Student: What chemical problem does this site pose for a binder?

Tutor: The target, a core-binding (CB) domain-containing protein from Acidulodesulfobacterium, presents aromatic and aliphatic side chains among histidines, arginines and lysines. A binder has to cover the greasy surface without stranding the polar groups. Every structure and binding effect we discuss is computed, and nothing is measured.

Student: Here is the target sequence: MGKLLDFYKQHRRLFLAQKHQNTSKTQKFRDKAAIKFFSFCESQNLLHTDGIRKKEVVKDFFDTKEMSNKSDETRRKYFLVIREIYRRFFKINIGIEVLK

And here is the starting design, a 93-residue minibinder: SNIYEVSVPVDSAEPVRFALAFSAGAGDENDVILRTADGEERIPRATAEVDDDDVLVVRDADSGEVISIPASRVTSIGVRFEDDEPFIVFTIN

Structure prediction before any mutation:
Amino acid sequence: MGKLLDFYKQHRRLFLAQKHQNTSKTQKFRDKAAIKFFSFCESQNLLHTDGIRKKEVVKDFFDTKEMSNKSDETRRKYFLVIREIYRRFFKINIGIEVLK
Amino acid sequence: SNIYEVSVPVDSAEPVRFALAFSAGAGDENDVILRTADGEERIPRATAEVDDDDVLVVRDADSGEVISIPASRVTSIGVRFEDDEPFIVFTIN
Repeated sequence: MGKLLDFYKQHRRLFLAQKHQNTSKTQKFRDKAAIKFFSFCESQNLLHTDGIRKKEVVKDFFDTKEMSNKSDETRRKYFLVIREIYRRFFKINIGIEVLK
Repeated sequence: SNIYEVSVPVDSAEPVRFALAFSAGAGDENDVILRTADGEERIPRATAEVDDDDVLVVRDADSGEVISIPASRVTSIGVRFEDDEPFIVFTIN
């Protein structure tokens, strides 16, 4: 388990926090998406935030066999979570073009 | 009067950056609570980020006042909900 995924798992309670846990399905999906993305980063030997800063990492994630097999709707759901991560960490707004 | 808080321990600047990003995002305006041994200071519209010198910089958006805290003094970061309104809570030693 690499440093990025470890840090996410250590801090995920903050990422998933919401008032009264009104929609657990939404937070479960956000957690799953974050885990899949950081696991992909580990598989690419990208273990630190500096290594994932480049937008190409996001495109590569969506080009995997697993992500290519998902519906357009599901791919957009993953994209929104990853865009949120990049905005929070780097103040970078990832565009929808990464899904092409 | 519902009060609910989720917090994680931190021990250095990079964990503080991670926890802050996961809580709200660096530079975003949030309601902030600075918790010390002496009590809690509330800053209703604040930005918070860790700068290149590993200093947590909390800026009051209304007054422009800046509070600078070495990241090494931050022991936990949390999100507190008071009647469904979120606050970012920094615990400082």

How do they meet?

Tutor: The binder's first helix sets F18, A19, A21 and F22 against a helical patch that includes the target's F7, Y8, H11, F15 and F89. Its first strand runs past target R13 and L14, while binder F81 and D84 lie against the target loop around K19. Each trial is compared with the running best, initially this design.

Student: The first trial is T36D, in the binder's second strand. The threonine has no lasting contact with the target. What happens?

Tutor: Predicted binding is reduced, and the model finds no reliable arrangement for the pair. Contacts don't explain this, though aspartate generally suits strands less well than threonine and may unsettle the binder's fold.

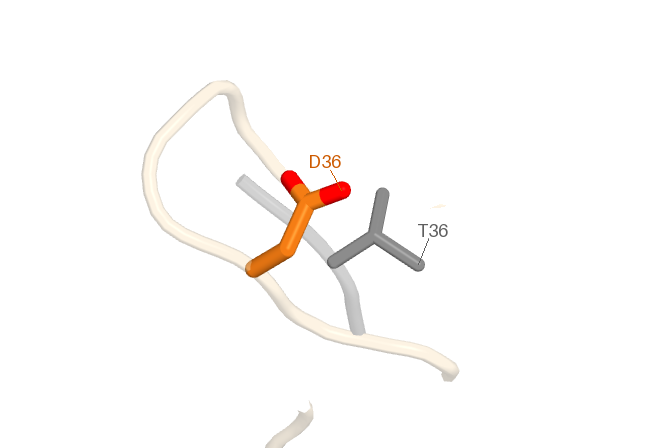
Close-up of T36D, with the old side chain gray and the new one orange; target residues would be blue, but none is near enough to draw. The close-ups each come from a single predicted structure, whose polar contacts are dashed; only those that persist from model to model count as bonds in the text.

Student: What about I77E? That isoleucine, in the binder's seventh strand, only grazes target L14.

Tutor: The substitution is predicted to destabilize the complex, leaving its geometry uncertain. A charge may be unwelcome where a hydrophobic side chain sat.

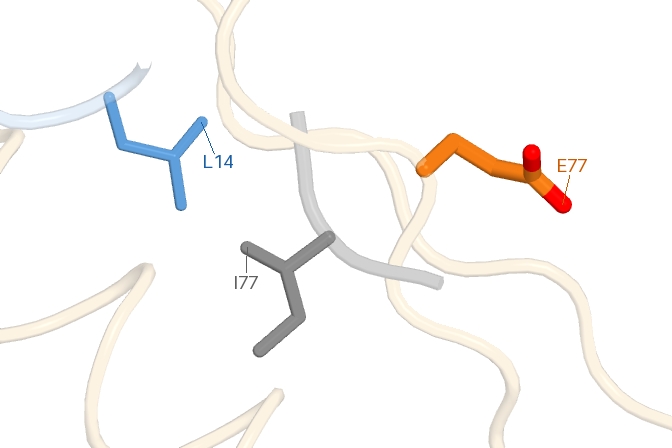
I77E overlaid on the earlier design's pose, with target L14.

Student: And I77G, removing that side chain near target L14 altogether?

Tutor: The predicted effect is negative, again without a trustworthy placement. Since glycine adds no charge, the shared problem may be losing hydrophobic bulk that supports the binder's own structure.

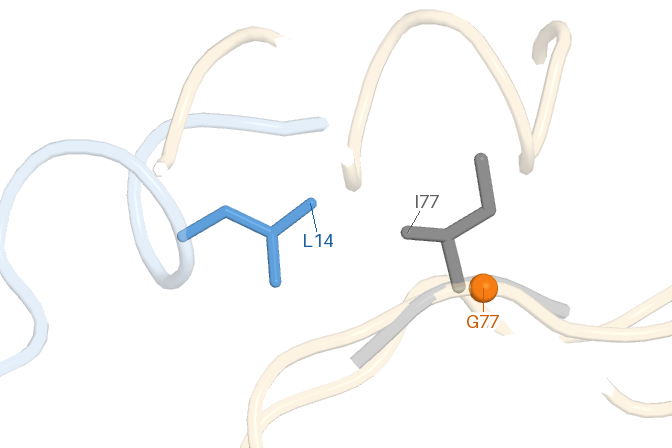
I77G superimposed on the earlier pose, beside target L14.

Student: Next is N2H/F22Y. Binder N2, in a loop, hydrogen-bonds to target H20. Binder F22 rests against the target's Y8, H11, F15 and F89, and its backbone hydrogen-bonds to R88.

Tutor: This variant is less likely to bind, by the model, and has no dependable pose. The tyrosine hydroxyl might crowd the aromatic patch, or histidine might lose the hydrogen bond. We can't separate the two.

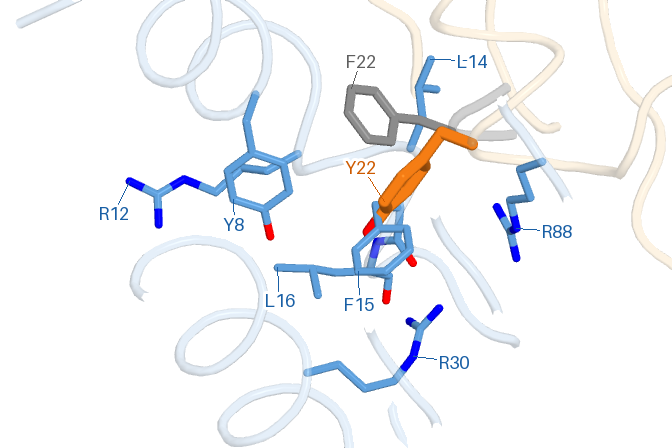
F22Y laid onto the earlier pose, among target residues including Y8, L14, F15 and R88.

Student: How does E49Q/D84E fare? Binder E49, in the fourth strand, makes no persistent target contact, and loop residue D84 lies against target K19.

Tutor: Predicted binding is essentially unchanged, so neither substitution is kept. Q49 still has no regular partner. E84 keeps the K19 contact and adds a salt bridge, but an exposed ion pair may gain little over leaving both charges in water.

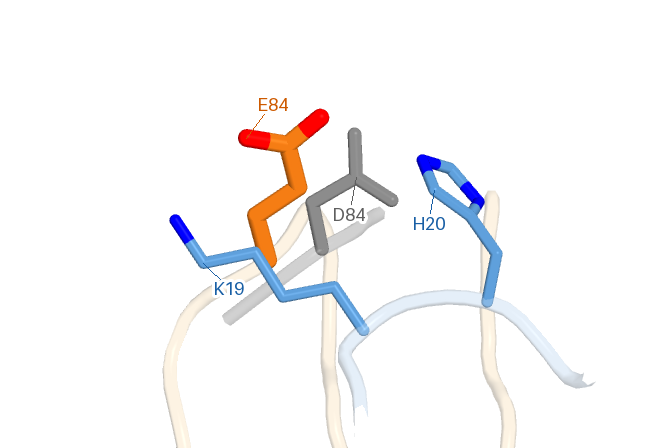
D84E with target K19 and H20.

Student: Then F18I, in the binder's first helix. The phenylalanine touches the target's F7, H11, T49 and F89.

Tutor: It is predicted to diminish binding, and the new contacts can't be assigned with confidence. Isoleucine is hydrophobic too, but it probably lacks the reach and flat face to span those residues.

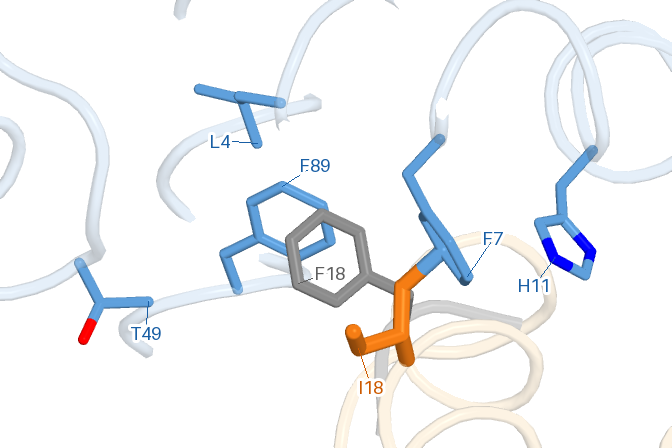
F18I with target L4, F7, H11, T49 and F89.

Student: What does A21L do? That alanine, on the same helix, sits against target F89.

Tutor: Predicted binding is reduced, with no convincing pose. Leucine may need more room than exists between the helix and the target's ring.

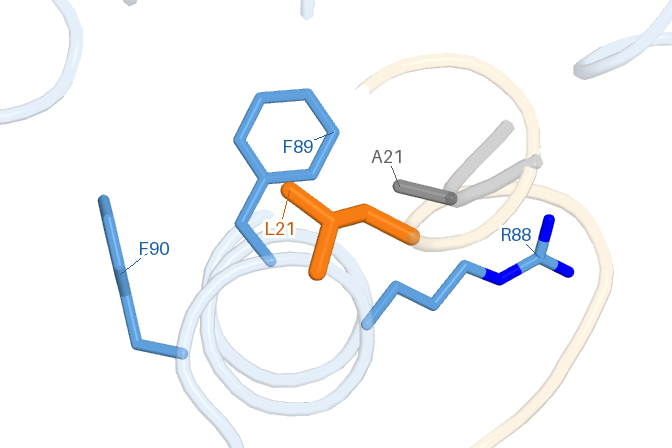
A21L placed on the earlier pose, with target R88, F89 and F90.

Student: And A21V, at that same contact with target F89?

Tutor: It too is predicted to destabilize the complex, and the placement is doubtful. Valine is smaller than leucine, but it branches beside the backbone, which could be awkward in a helix and at a close contact.

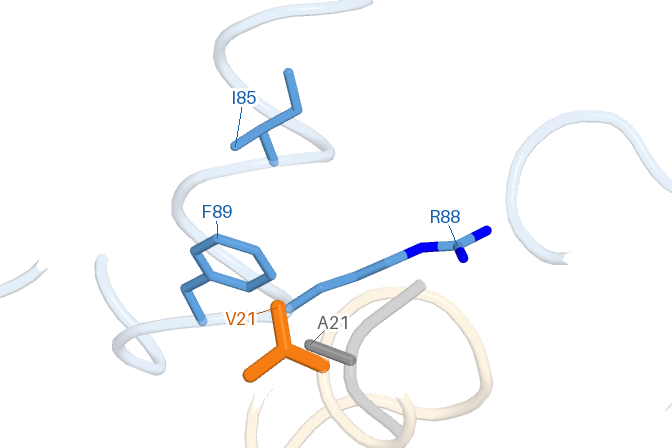
A21V overlaid on the earlier pose, near target I85, R88 and F89.

Student: What about A21G, which takes away the methyl group facing target F89?

Tutor: The predicted effect is again negative, with no settled geometry. So crowding can't be the whole story. Alanine plausibly offers just enough contact while favoring the helix, whereas glycine leaves a gap and loosens the backbone.

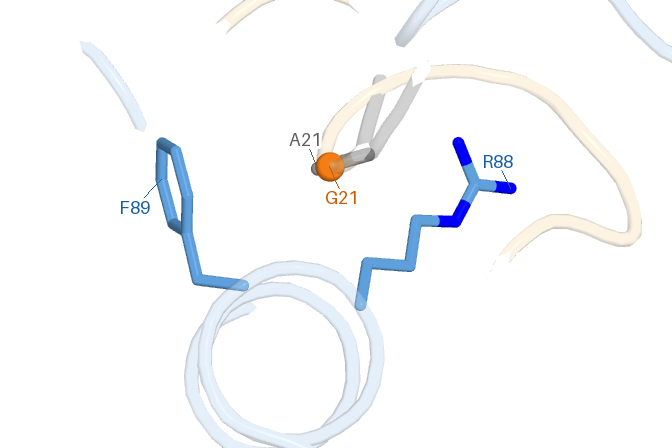
A21G with target R88 and F89.

Student: Now D84Y, replacing the binder's loop aspartate that leans on target K19.

Tutor: Predicted binding is improved, and this becomes the running best. Y84 contacts both K19 and H20 of the target, and elsewhere binder F22 gains a contact with target L14. A ring can lie along lysine's hydrocarbon stem and against histidine. Given the earlier glutamate variant, covering this loop seems to matter more than pairing with its charge.

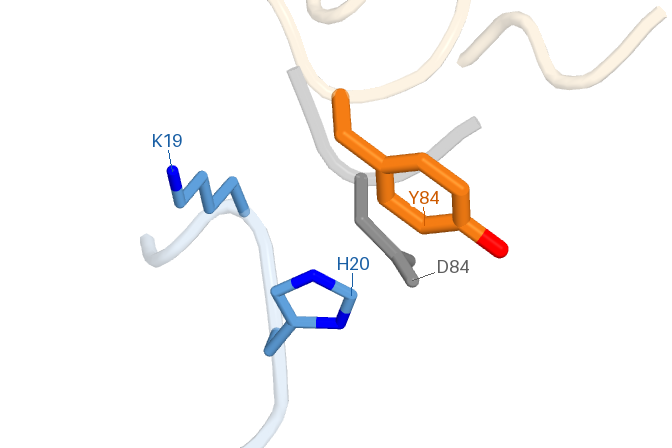
D84Y with target K19 and H20.

Student: On that design, what about Y4V/A24H? Binder Y4, in the first strand, hydrogen-bonds to the backbone of target Q18, and loop residue A24 just brushes target R88.

Tutor: The pair is predicted to diminish binding sharply, and no credible pose emerges. Valine can't make tyrosine's side-chain hydrogen bond, and histidine adds bulk near the arginine. Either or both could be responsible.

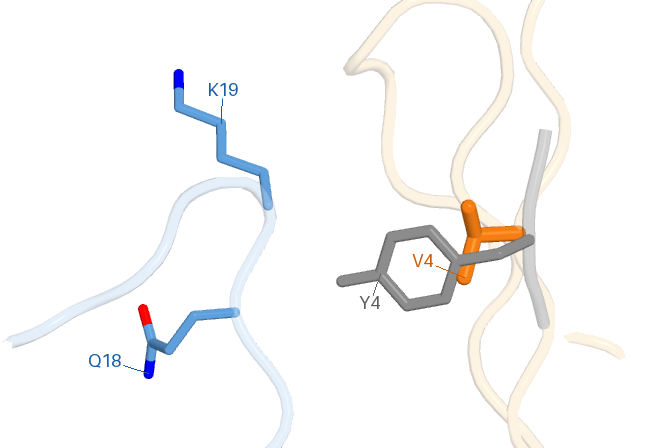
Y4V superimposed on the earlier pose, with target Q18 and K19.

Student: Next comes P15S/F22M, both in the first helix. Binder P15 touches target F7. Binder F22 now contacts the target's Y8, H11, L14, F15, F38 and F89, besides its backbone bond to R88.

Tutor: This variant is much more likely to bind, by the model, and takes over as the running best, with Y84 retained. Binder S15 hydrogen-bonds to target H11. M22 keeps the target's Y8, F15 and F89 and the R88 bond, and adds a backbone-to-backbone hydrogen bond with F15. Binder F18 also reaches target Y8.

Serine gives the histidine a polar partner, and flexible methionine may let the helix settle more comfortably, even though it touches fewer residues. Neither substitution appears alone, so the credit belongs to the pair.

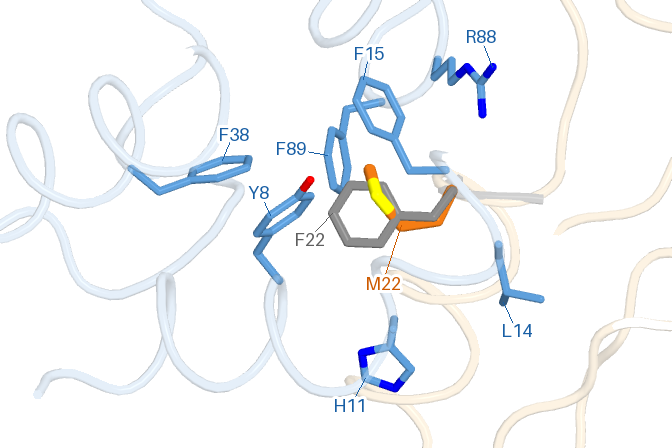
F22M among target Y8, H11, L14, F15, F38, R88 and F89.

Student: What of E14D/I77M? Binder E14, in the first helix, lies against target F7, and I77 still only skims target L14.

Tutor: Predicted binding stays about level, and the running best stands. D14 keeps the F7 contact and forms a salt bridge with target K3, while M77 remains barely in reach of L14. Once more, an added ion pair brings no clear gain. Methionine's apparent acceptability fits the idea that binder position 77 needs hydrophobic bulk, although opposing effects could cancel.

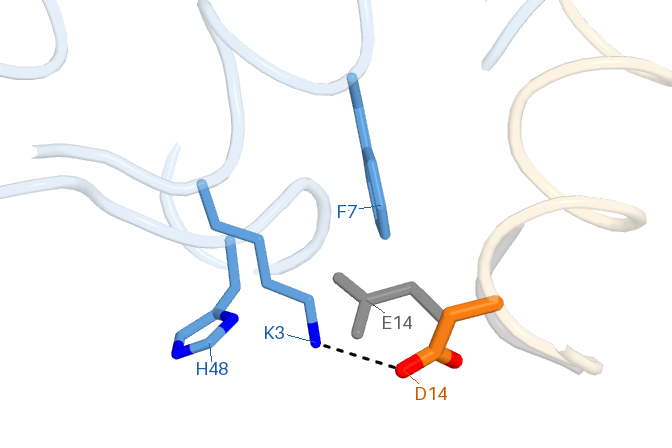
E14D with target K3, F7 and H48.

Student: And A19E? This alanine on the binder's first helix sits against target H11.

Tutor: The predicted effect is strongly negative, and the model can't place the binder reliably. Glutamate can pair with histidine in principle, but here it probably forces a long, charged group into a tight spot with little access to water.

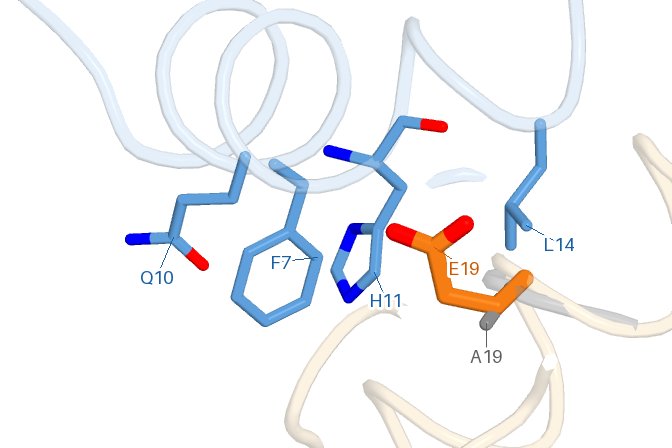
A19E laid onto the earlier pose, with target F7, Q10, H11 and L14.

Student: How about F18W? The binder's phenylalanine currently touches the target's F7, Y8, H11, T49 and F89.

Tutor: Tryptophan is predicted to stabilize the complex, and it joins the running best. W18 keeps those partners and also reaches target L4 and F38. Around target H11, binder S15 adds a backbone hydrogen bond and M22 gains a contact, while A19 loses its own. The larger ring system probably fills the hollow more completely, which agrees with the setback for smaller isoleucine.

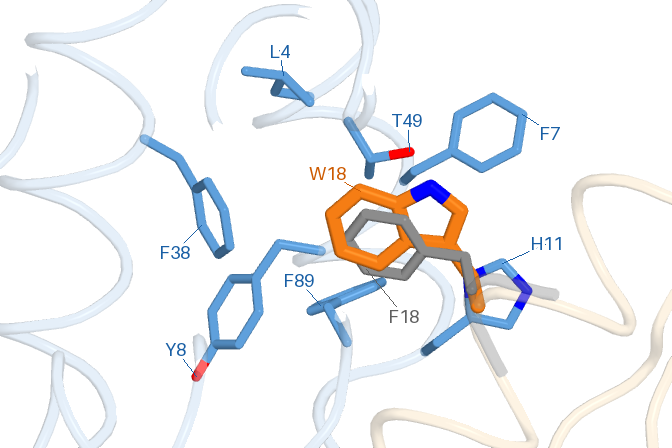
F18W with target L4, F7, Y8, H11, F38, T49 and F89.

Student: What happens with Y4F/S23F? Binder Y4 now hydrogen-bonds to the backbone at target Q18 and H20, and rests on K19, H20 and Q21. Binder S23, in the first helix, has only glancing contact with target L14 and R88.

Tutor: Predicted binding is greatly reduced, with no pose to trust. F4 keeps the ring but lacks the hydroxyl for hydrogen bonding, while F23 may be too bulky. Both variants that replace Y4 fare much worse, which suggests it matters, but each carries a second substitution that could be the cause.

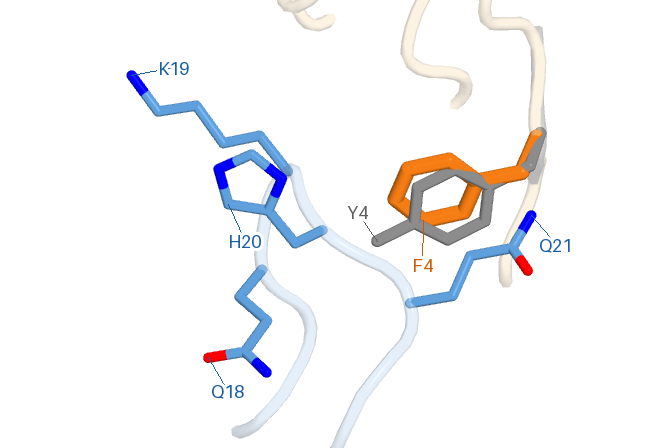
Y4F overlaid on the earlier pose, with target Q18, K19, H20 and Q21.

Student: Which design comes out best overall?

Tutor: The one carrying P15S/F18W/F22M/D84Y. Its predicted binding is much improved over the start, and the model is confident in its interface. Its sequence is: SNIYEVSVPVDSAESVRWALAMSAGAGDENDVILRTADGEERIPRATAEVDDDDVLVVRDADSGEVISIPASRVTSIGVRFEDYEPFIVFTIN

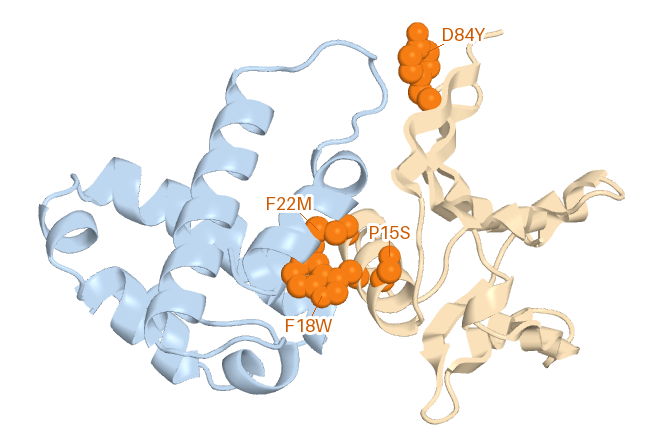
The whole final complex, with the target pale blue, the binder pale orange and side chains that differ from the start as orange spheres.

Student: So what does this target want from a binder?

Tutor: The predictions favor a helix fitted closely to the target's aromatic patch. Binder position 18 does best with a large aromatic, tryptophan, reaching toward target L4 and F38. Position 21 prefers alanine against target F89. Serine at 15, bonding to target H11, and flexible methionine at 22 are favored as a pair.

Beside the helix, binder V6, S7 and V8 supply small hydrophobic contacts and a backbone hydrogen bond along the target's H11 to A17 stretch. The target's loop from A17 to Q21 is covered by binder aromatics: F81, tyrosine at 84, and Y4, whose hydroxyl is probably worth keeping.

The predictions argue against glutamate at binder position 19, isoleucine at 18, and either enlarging or removing the side chain at 21. They give little reason to chase salt bridges at the rim. They also discourage aspartate at 36 and glutamate or glycine at 77, strand positions that hardly meet the target but may support the binder's fold.